The target is a CSD domain-containing protein from Nocardia.

Target sequence: MKTGIVAWYDVKLGYGFIARGAGEKDLFVHFSGLADRDARIPVAGDAVVFDIEVGLRGPKAVNARILAGPGGEPQPAAVPERR

Starting nanobody, numbered sequentially rather than by an antibody scheme: QVQLQESGGGLVQAGGSLRLSCAASGTTVSSNTFGWYRQAPGKERELVAGIIRGGVTFYADSVKGRFTISRDNAKNTVYLQMNSLKPEDTAVYYCAVFVRDPGNPRRLIRYWGQGTQVTVSS

Predicted starting complex, target first:
Amino acid sequence: MKTGIVAWYDVKLGYGFIARGAGEKDLFVHFSGLADRDARIPVAGDAVVFDIEVGLRGPKAVNARILAGPGGEPQPAAVPERR
Amino acid sequence: QVQLQESGGGLVQAGGSLRLSCAASGTTVSSNTFGWYRQAPGKERELVAGIIRGGVTFYADSVKGRFTISRDNAKNTVYLQMNSLKPEDTAVYYCAVFVRDPGNPRRLIRYWGQGTQVTVSS
């Protein structure tokens, strides 16, 4: 299991990329690779945990879950911690 | 221009402690996500701890309970307190900041410090 920071995620495209270490390409993550698709949509800056699956088109994140994150900026629909 | 300067590395015996510092300029520690990465010889650079701009922290499983990331907004500095160090923690430690790409604001880009060596002897 790996940890990374979402570099960007586009809700209209249904995918984005997770930033990893230096010298590593950003890791592709598709909507279907999110472990809880009914949780909030990832945004840039979210910390995520995930596994890596290697397919014909290269590595991708699977079972990705948000650990913590800014929730977007500005966030008109942001969900506060207790509100 | 964003610049990060790490310090605080060194040689320490197993079970010891070190505190790393990452002084930032050209960006603010309260406004951006910071991460500490490490890279051992022949291995990939891995994220071990981070603090997001809201102040929430996260850790890789390998360092949970031993490492603590924090920040001092007045000094514009991020810290990594490393306790109970093991030889397996030997690596160059890098600070990174994730800032919005001005050419594509939906996207973050990374800036790195120069790294600081941590060597844990048995």

All structures and binding outcomes here are computed predictions, not measurements.

## L108->D + R110->E

In the binder's CDR3, L108 touches target A44 and shares a backbone hydrogen bond with A7. Binder R110 contacts target A19, hydrogen-bonds to the R20 backbone and forms a salt bridge with D26. The mutant is a poorer predicted binder than the start, with no reliable docking. Glutamate would face D26 with a like charge, and aspartate would put charge on a nonpolar patch.

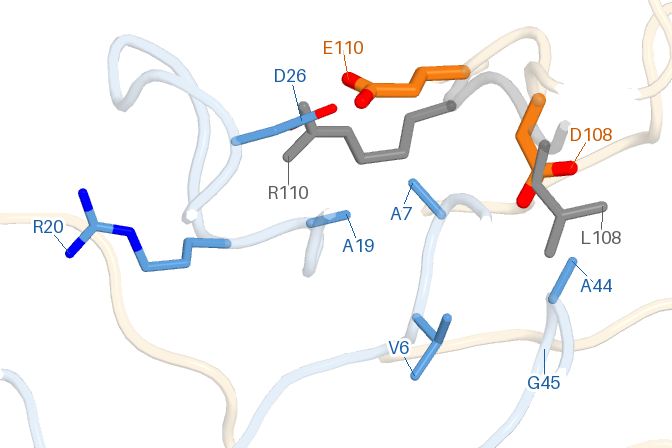
R110->E + L108->D overlaid on the earlier pose near target A7, D26 and A44, with old side chains gray, new ones orange and target residues blue. These views use one predicted model apiece and draw its polar contacts as dashes; the text goes by what most predictions agree on, which may be fewer bonds.

## F58->H + F98->Y

Binder F58, in CDR2, lies against target T3, I5 and A47, and CDR3's F98 also meets I5. Predicted binding is weaker, and the placement is uncertain. Both replacements add polarity around I5, which may prefer nonpolar rings.

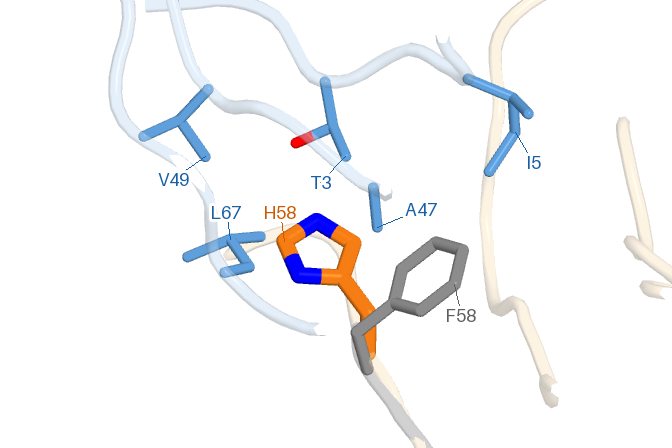
F58->H overlaid on the earlier pose beside target T3, I5 and A47.

## I52->R + R110->W

Binder I52, in CDR2, touches target A68 and G69, while R110 pairs with target D26. The mutant is inferior by the score and has no dependable pose. Tryptophan cannot supply the salt bridge, and arginine may suit the small, uncharged residues near position 52 poorly.

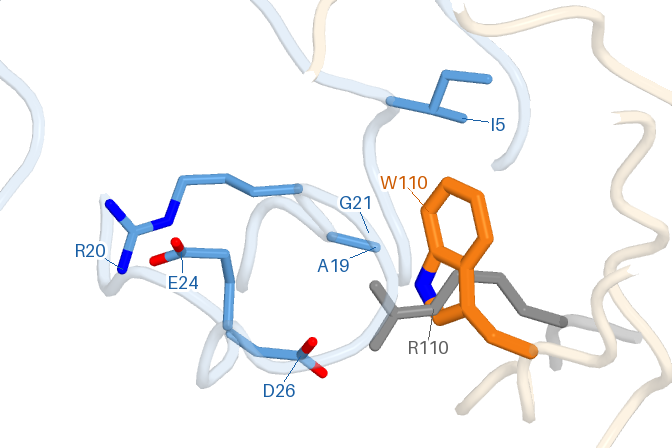
R110->W near target A19, R20 and D26.

## I52->M + R100->Y

Binder I52 rests on target A68 and G69, and CDR3's R100 only grazes target A44. This mutant is predicted to bind far more tightly and becomes the working design.

M52 keeps the old contacts and adds target A47 and P70. Y100 lies against target A44 and P70 and hydrogen-bonds to the A44 backbone. In the binder's framework, E44 leaves the like-charged target E24 for R20, and E46 gains a salt bridge with target K2, although Y37 and R45 lose contacts with target G21 and A22. A flexible nonpolar chain and a ring plausibly cover this surface better, but their contributions cannot be separated.

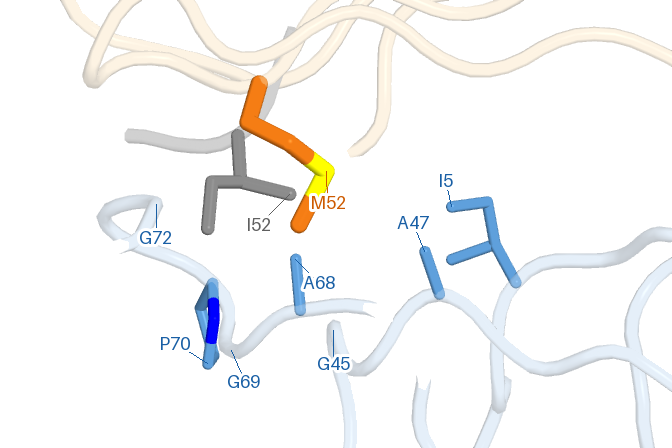
I52->M among target A47, A68, G69 and P70.

## R107->L + L108->D

Binder R107 lies along target W8, next to L108 at target A7 and A44. Predicted binding is much weaker than for the working design, with no settled pose. Leucine gives up a possible cation-aromatic attraction to W8, and aspartate is probably costly to bury.

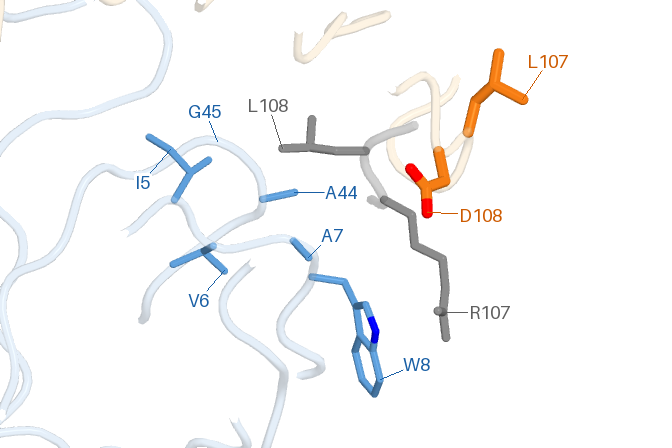
L108->D + R107->L overlaid on the earlier pose near target A7, W8 and A44.

## G54->R + L108->Y

Binder G54, in CDR2, makes a backbone hydrogen bond with target G71, and L108 sits by target A7 and A44. The mutant is a far poorer predicted binder and cannot be placed reliably. Tyrosine may be too bulky for the leucine's site, or losing glycine may strain CDR2.

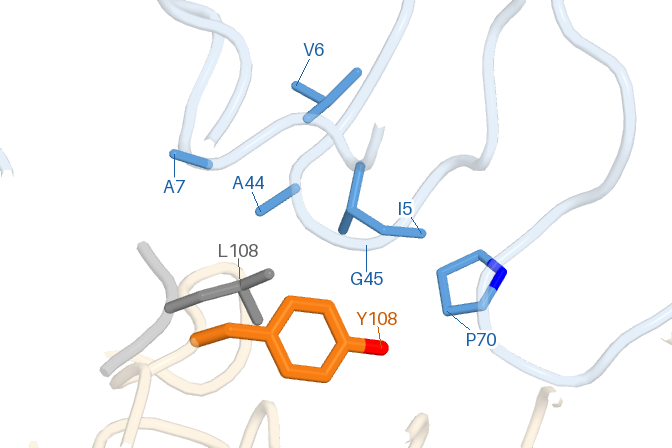
L108->Y overlaid on the earlier pose near target I5, A7 and A44.

## F98->L + R110->P

Binder F98 now touches target I5 and A19. R110 retains target A19 and D26, with its hydrogen bond going to the G21 backbone. The pair is computed to be highly unfavorable, leaving the docking uncertain. Proline offers neither charge nor a hydrogen-bond donor, and leucine likely covers less surface than the ring.

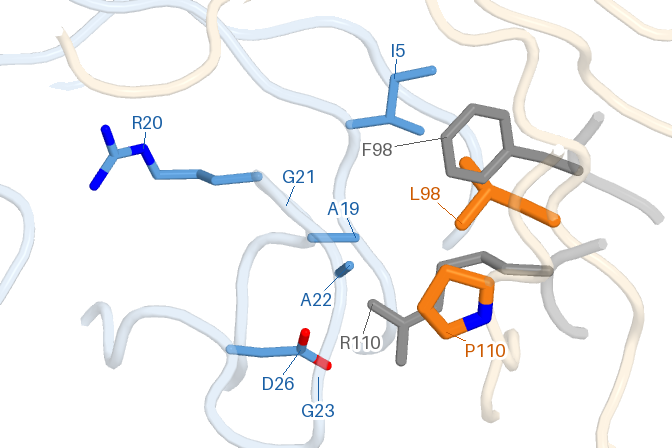
R110->P + F98->L near target I5, A19, G21 and D26.

## F98->I + R106->F

Binder F98 covers target I5 and A19, while CDR3's R106 merely brushes target A7, W8 and A44. The mutant is far inferior by the score, and no trustworthy pose emerges. Losing the ring at 98 seems the likelier cause, since R106 contributes little contact.

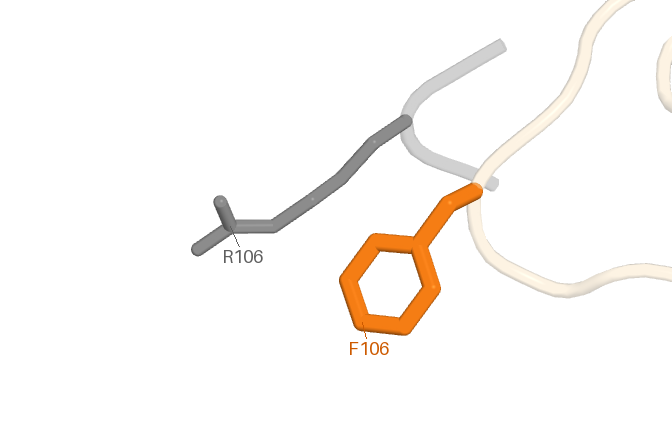
R106->F overlaid on the earlier pose, with no target residue near enough to draw.

## F98->L + L108->I

These replacements affect binder F98, against target I5 and A19, and binder L108, against target A7 and A44. The mutant is predicted to bind much more weakly, without a well-defined complex. Both positions stay hydrophobic, which suggests that side-chain shape matters at one or both.

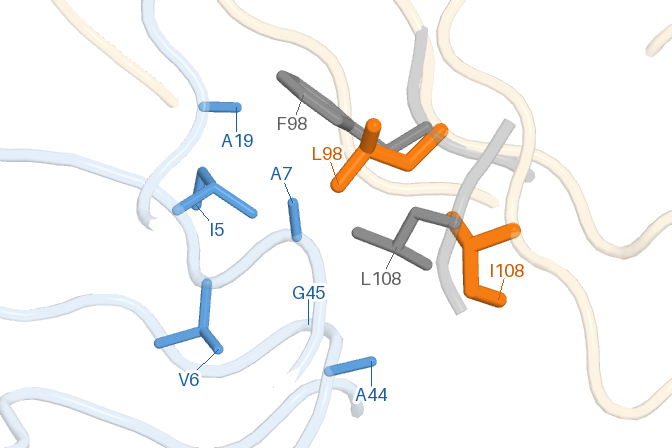
L108->I + F98->L overlaid on the earlier pose near target I5, A7, A19 and A44.

## V56->L + L108->D

Binder V56, in CDR2, touches target G72, and L108 adjoins target A7 and A44. Predicted binding is far weaker and the pose unresolved. This repeats the losses seen with D108, pointing to its charge, though an effect of L56 cannot be excluded.

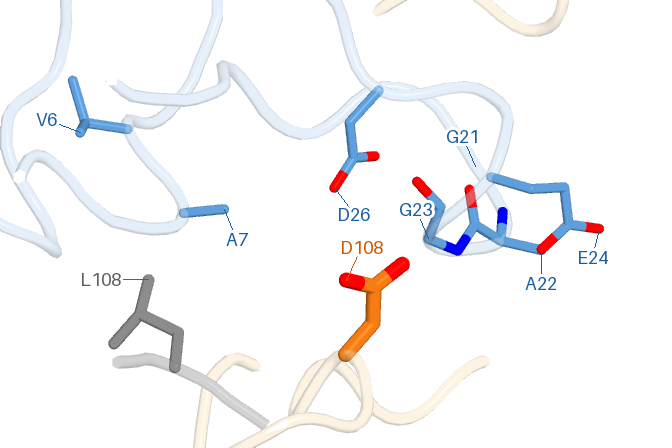
L108->D overlaid on the earlier pose, with target V6, A7 and D26 among the residues drawn.

## T33->A + Y100->A

Binder T33, in CDR1, lightly contacts target I5 and P70, while Y100 rests on target A44 and P70. The result is a much poorer predicted binder with no reliable placement. Alanine removes the tyrosine's ring and hydroxyl, probably a greater loss than trimming T33.

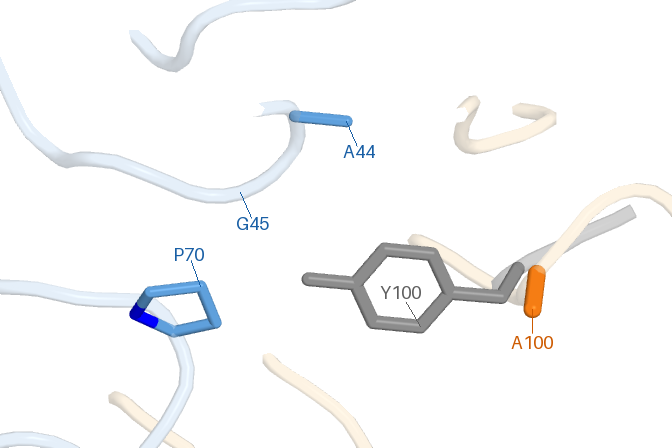
Y100->A near target A44, G45 and P70.

## V56->T + Y100->R

Binder V56 meets target G72, and Y100 engages target A44 and P70. The mutant is inferior by the score.

T56 contacts target A68, and the restored R100 again only skims A44. Binder M52 gains target D46 and R106 pairs with target D10, but the framework contacts with target R20 and K2 disappear. Since M52 is still present, the tyrosine may account for part of the earlier gain, though T56 clouds the comparison.

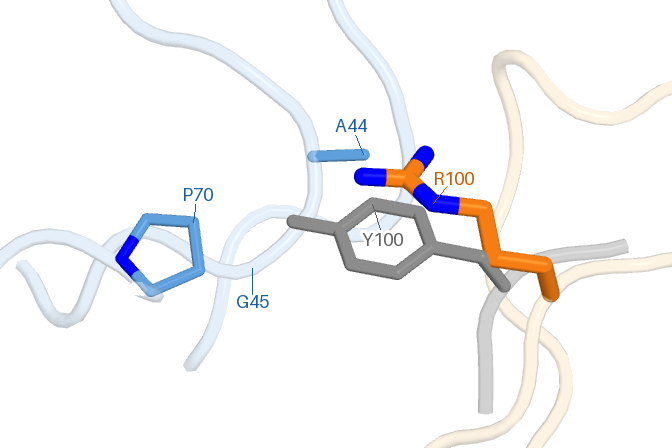
Y100->R near target A44, G45 and P70.

## F58->L + Y100->L

Binder F58 spans target T3, I5 and A47, and Y100 spans target A44 and P70. Predicted binding is much weaker, with the docking in doubt. Leucine preserves hydrophobicity but lacks a flat aromatic face, which either site may need.

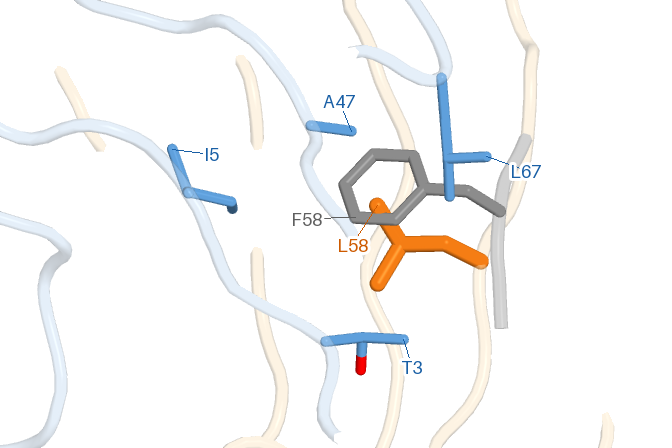
F58->L beside target T3, I5, A47 and L67.

## F98->L + R110->E

Binder F98 contacts target I5 and A19, and R110 bridges to target D26. The combination is computed to be very unfavorable and yields no convincing pose. Reduced coverage of I5 and repulsion from D26 could each contribute.

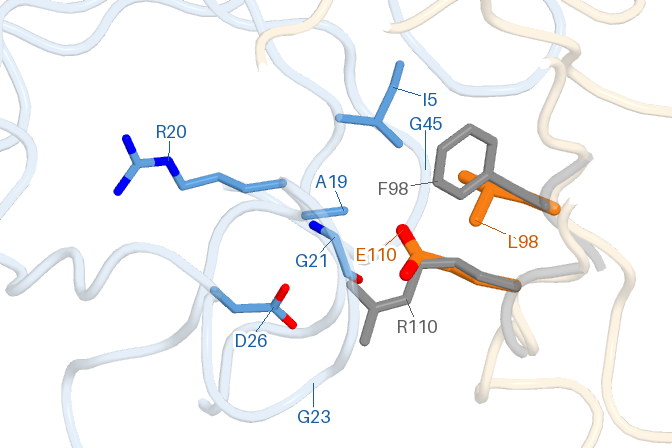
R110->E + F98->L overlaid on the earlier pose near target I5, A19 and D26.

## G54->R + V99->P

Binder G54 shares a backbone hydrogen bond with target G71, whereas CDR3's V99 has no persistent target contact. The mutant is far superior by the score and is carried forward as the working design.

R54 reaches target G72 and E73, forming a salt bridge with the latter. P99 stays off the target but may stiffen CDR3. Binder R45 gains target R20, and D61 hydrogen-bonds to the target M1 backbone. Meanwhile, M52 loses target G69 and P70, and Y100 loses its hydrogen bond to A44. Either replacement could drive the gain. Because R54 is tolerated here, Y108 becomes the likelier cause of the loss with G54->R + L108->Y.

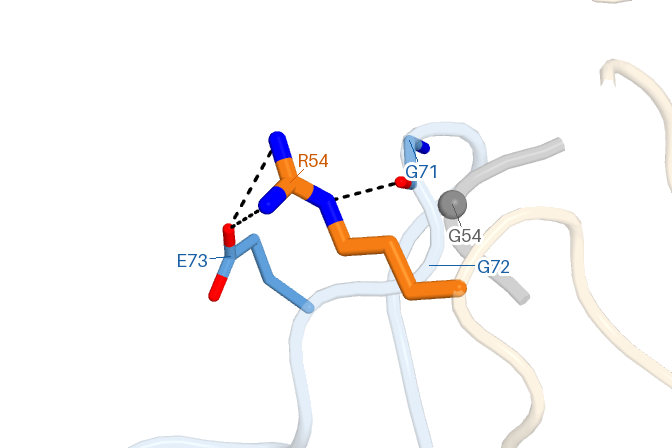
G54->R beside target G71, G72 and E73.

## V56->A + Y100->R

In the new working design, binder V56 touches target P74, and Y100 lies on target P70 and G71. The mutant is predicted to bind far more weakly, and its placement is unreliable. Both replacements probably sacrifice nonpolar contact with this proline- and glycine-rich stretch.

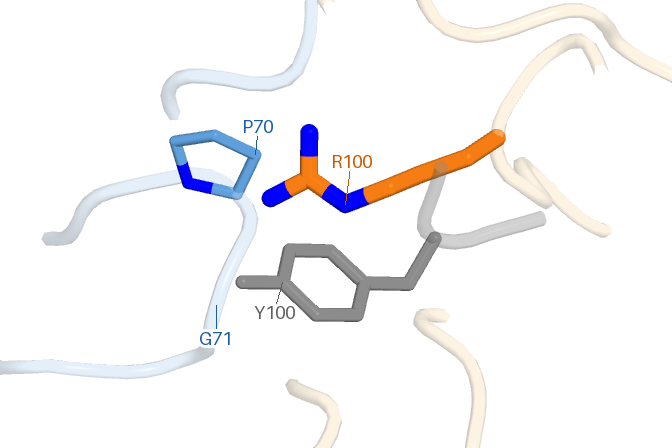
Y100->R overlaid on the earlier pose near target P70 and G71.

## F58->H + R110->H

Binder F58 now covers target L67 as well as T3, I5 and A47, and R110 still pairs with target D26. This is a far poorer predicted binder, lacking a dependable pose. Histidine is more polar than phenylalanine, and shorter than arginine and mostly neutral, so it may serve neither site.

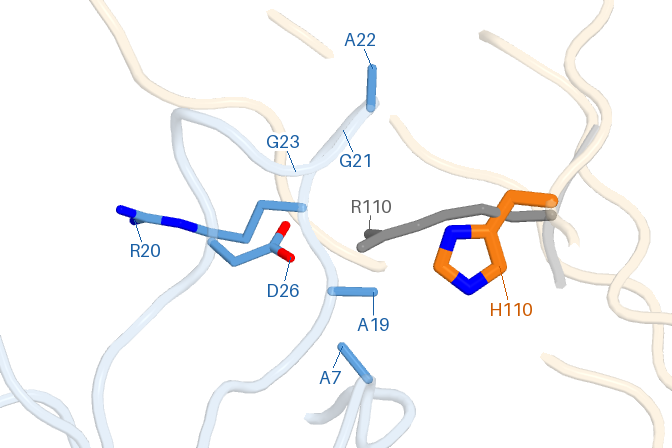
R110->H overlaid on the earlier pose near target A19, G21 and D26.

## M52->E + L108->V

Binder M52 contacts target A47, A68 and G72. L108 touches target I5 and A7 and keeps its backbone hydrogen bond to A7. Predicted binding is much weaker.

E52 only grazes target A68 and G69, while V108 meets target A44 but loses I5 and A7, including the hydrogen bond. Binder L47 gains target I5 and R54 bonds to the G69 backbone, but binder E44, E46 and R53 lose target R20, K2 and G71, respectively. Charge at 52 and a shorter, beta-branched residue at 108 both plausibly loosen the fit.

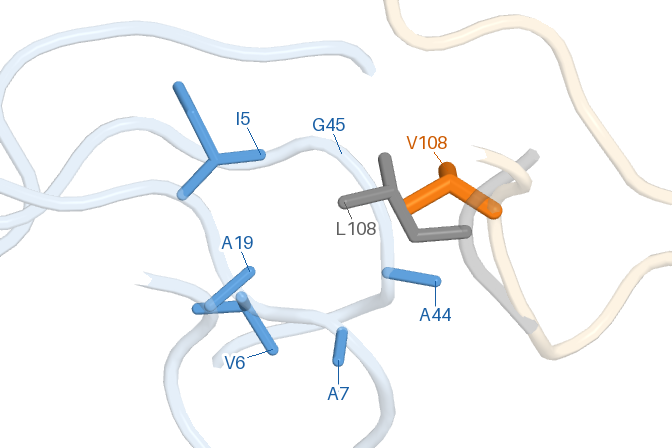
L108->V near target I5, A7 and A44.

## F34->V + R106->P

Binder F34, in CDR1, makes no lasting target contact, and R106 lightly touches target A7, W8 and A44. The mutant is a better predicted binder and becomes the working design.

V34 remains off the target, and P106 brushes the same residues as before. Binder M52 trades target A68 for P70, and R54 loses its salt bridge with target E73. These contacts do not explain the gain, which might come from a stiffer CDR3 or altered packing inside the nanobody.

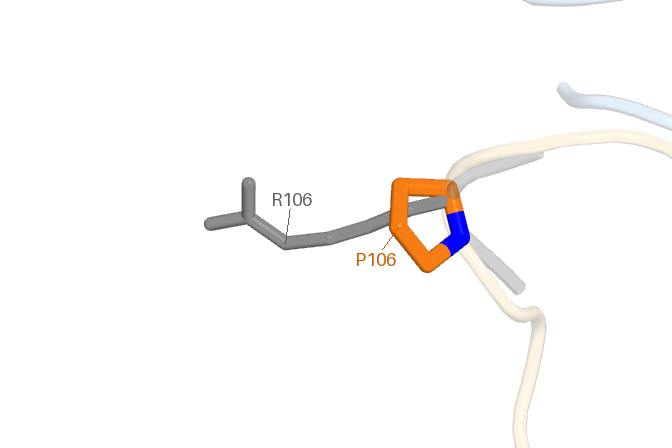
R106->P, with no target residue near enough to draw.

## What the predictions favor

The best design overall carries F34->V + I52->M + G54->R + V99->P + R100->Y + R106->P. It is predicted to bind far more tightly than the start, with a confidently modelled interface.

Final sequence: QVQLQESGGGLVQAGGSLRLSCAASGTTVSSNTVGWYRQAPGKERELVAGIMRRGVTFYADSVKGRFTISRDNAKNTVYLQMNSLKPEDTAVYYCAVFPYDPGNPPRLIRYWGQGTQVTVSS

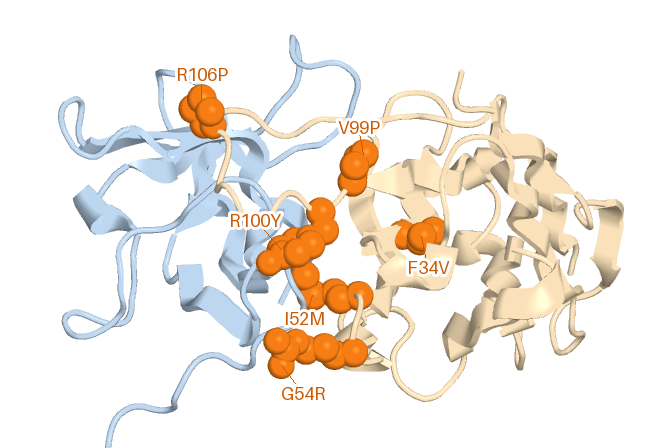
The final complex, with the target pale blue, the binder pale orange and side chains differing from the start as orange spheres.

The predictions favor nonpolar cover for the target's strands around I5: phenylalanine at binder 58 and 98, and leucine at 108, whose backbone bonds to target A7. They favor arginine at binder 110 for target D26 and at 107 for target W8. Along the target's P70 to E73 loop, the preferred set is binder M52, Y100 and R54, whose final contacts include a hydrogen bond to the G71 backbone but no salt bridge. Binder E44, R45, E46, L47, D61 and W112 complete the interface at target M1 to G4, R20 and G21. Prolines at binder 99 and 106 accompany gains while making little or no contact.

Replacements were always paired, so these preferences are inferences. The predictions argue against charge at binder 52 or 108, loss of arginine at 110, loss of the rings at 58, 98 or 100, and even conservative swaps at 58, 98 and 108.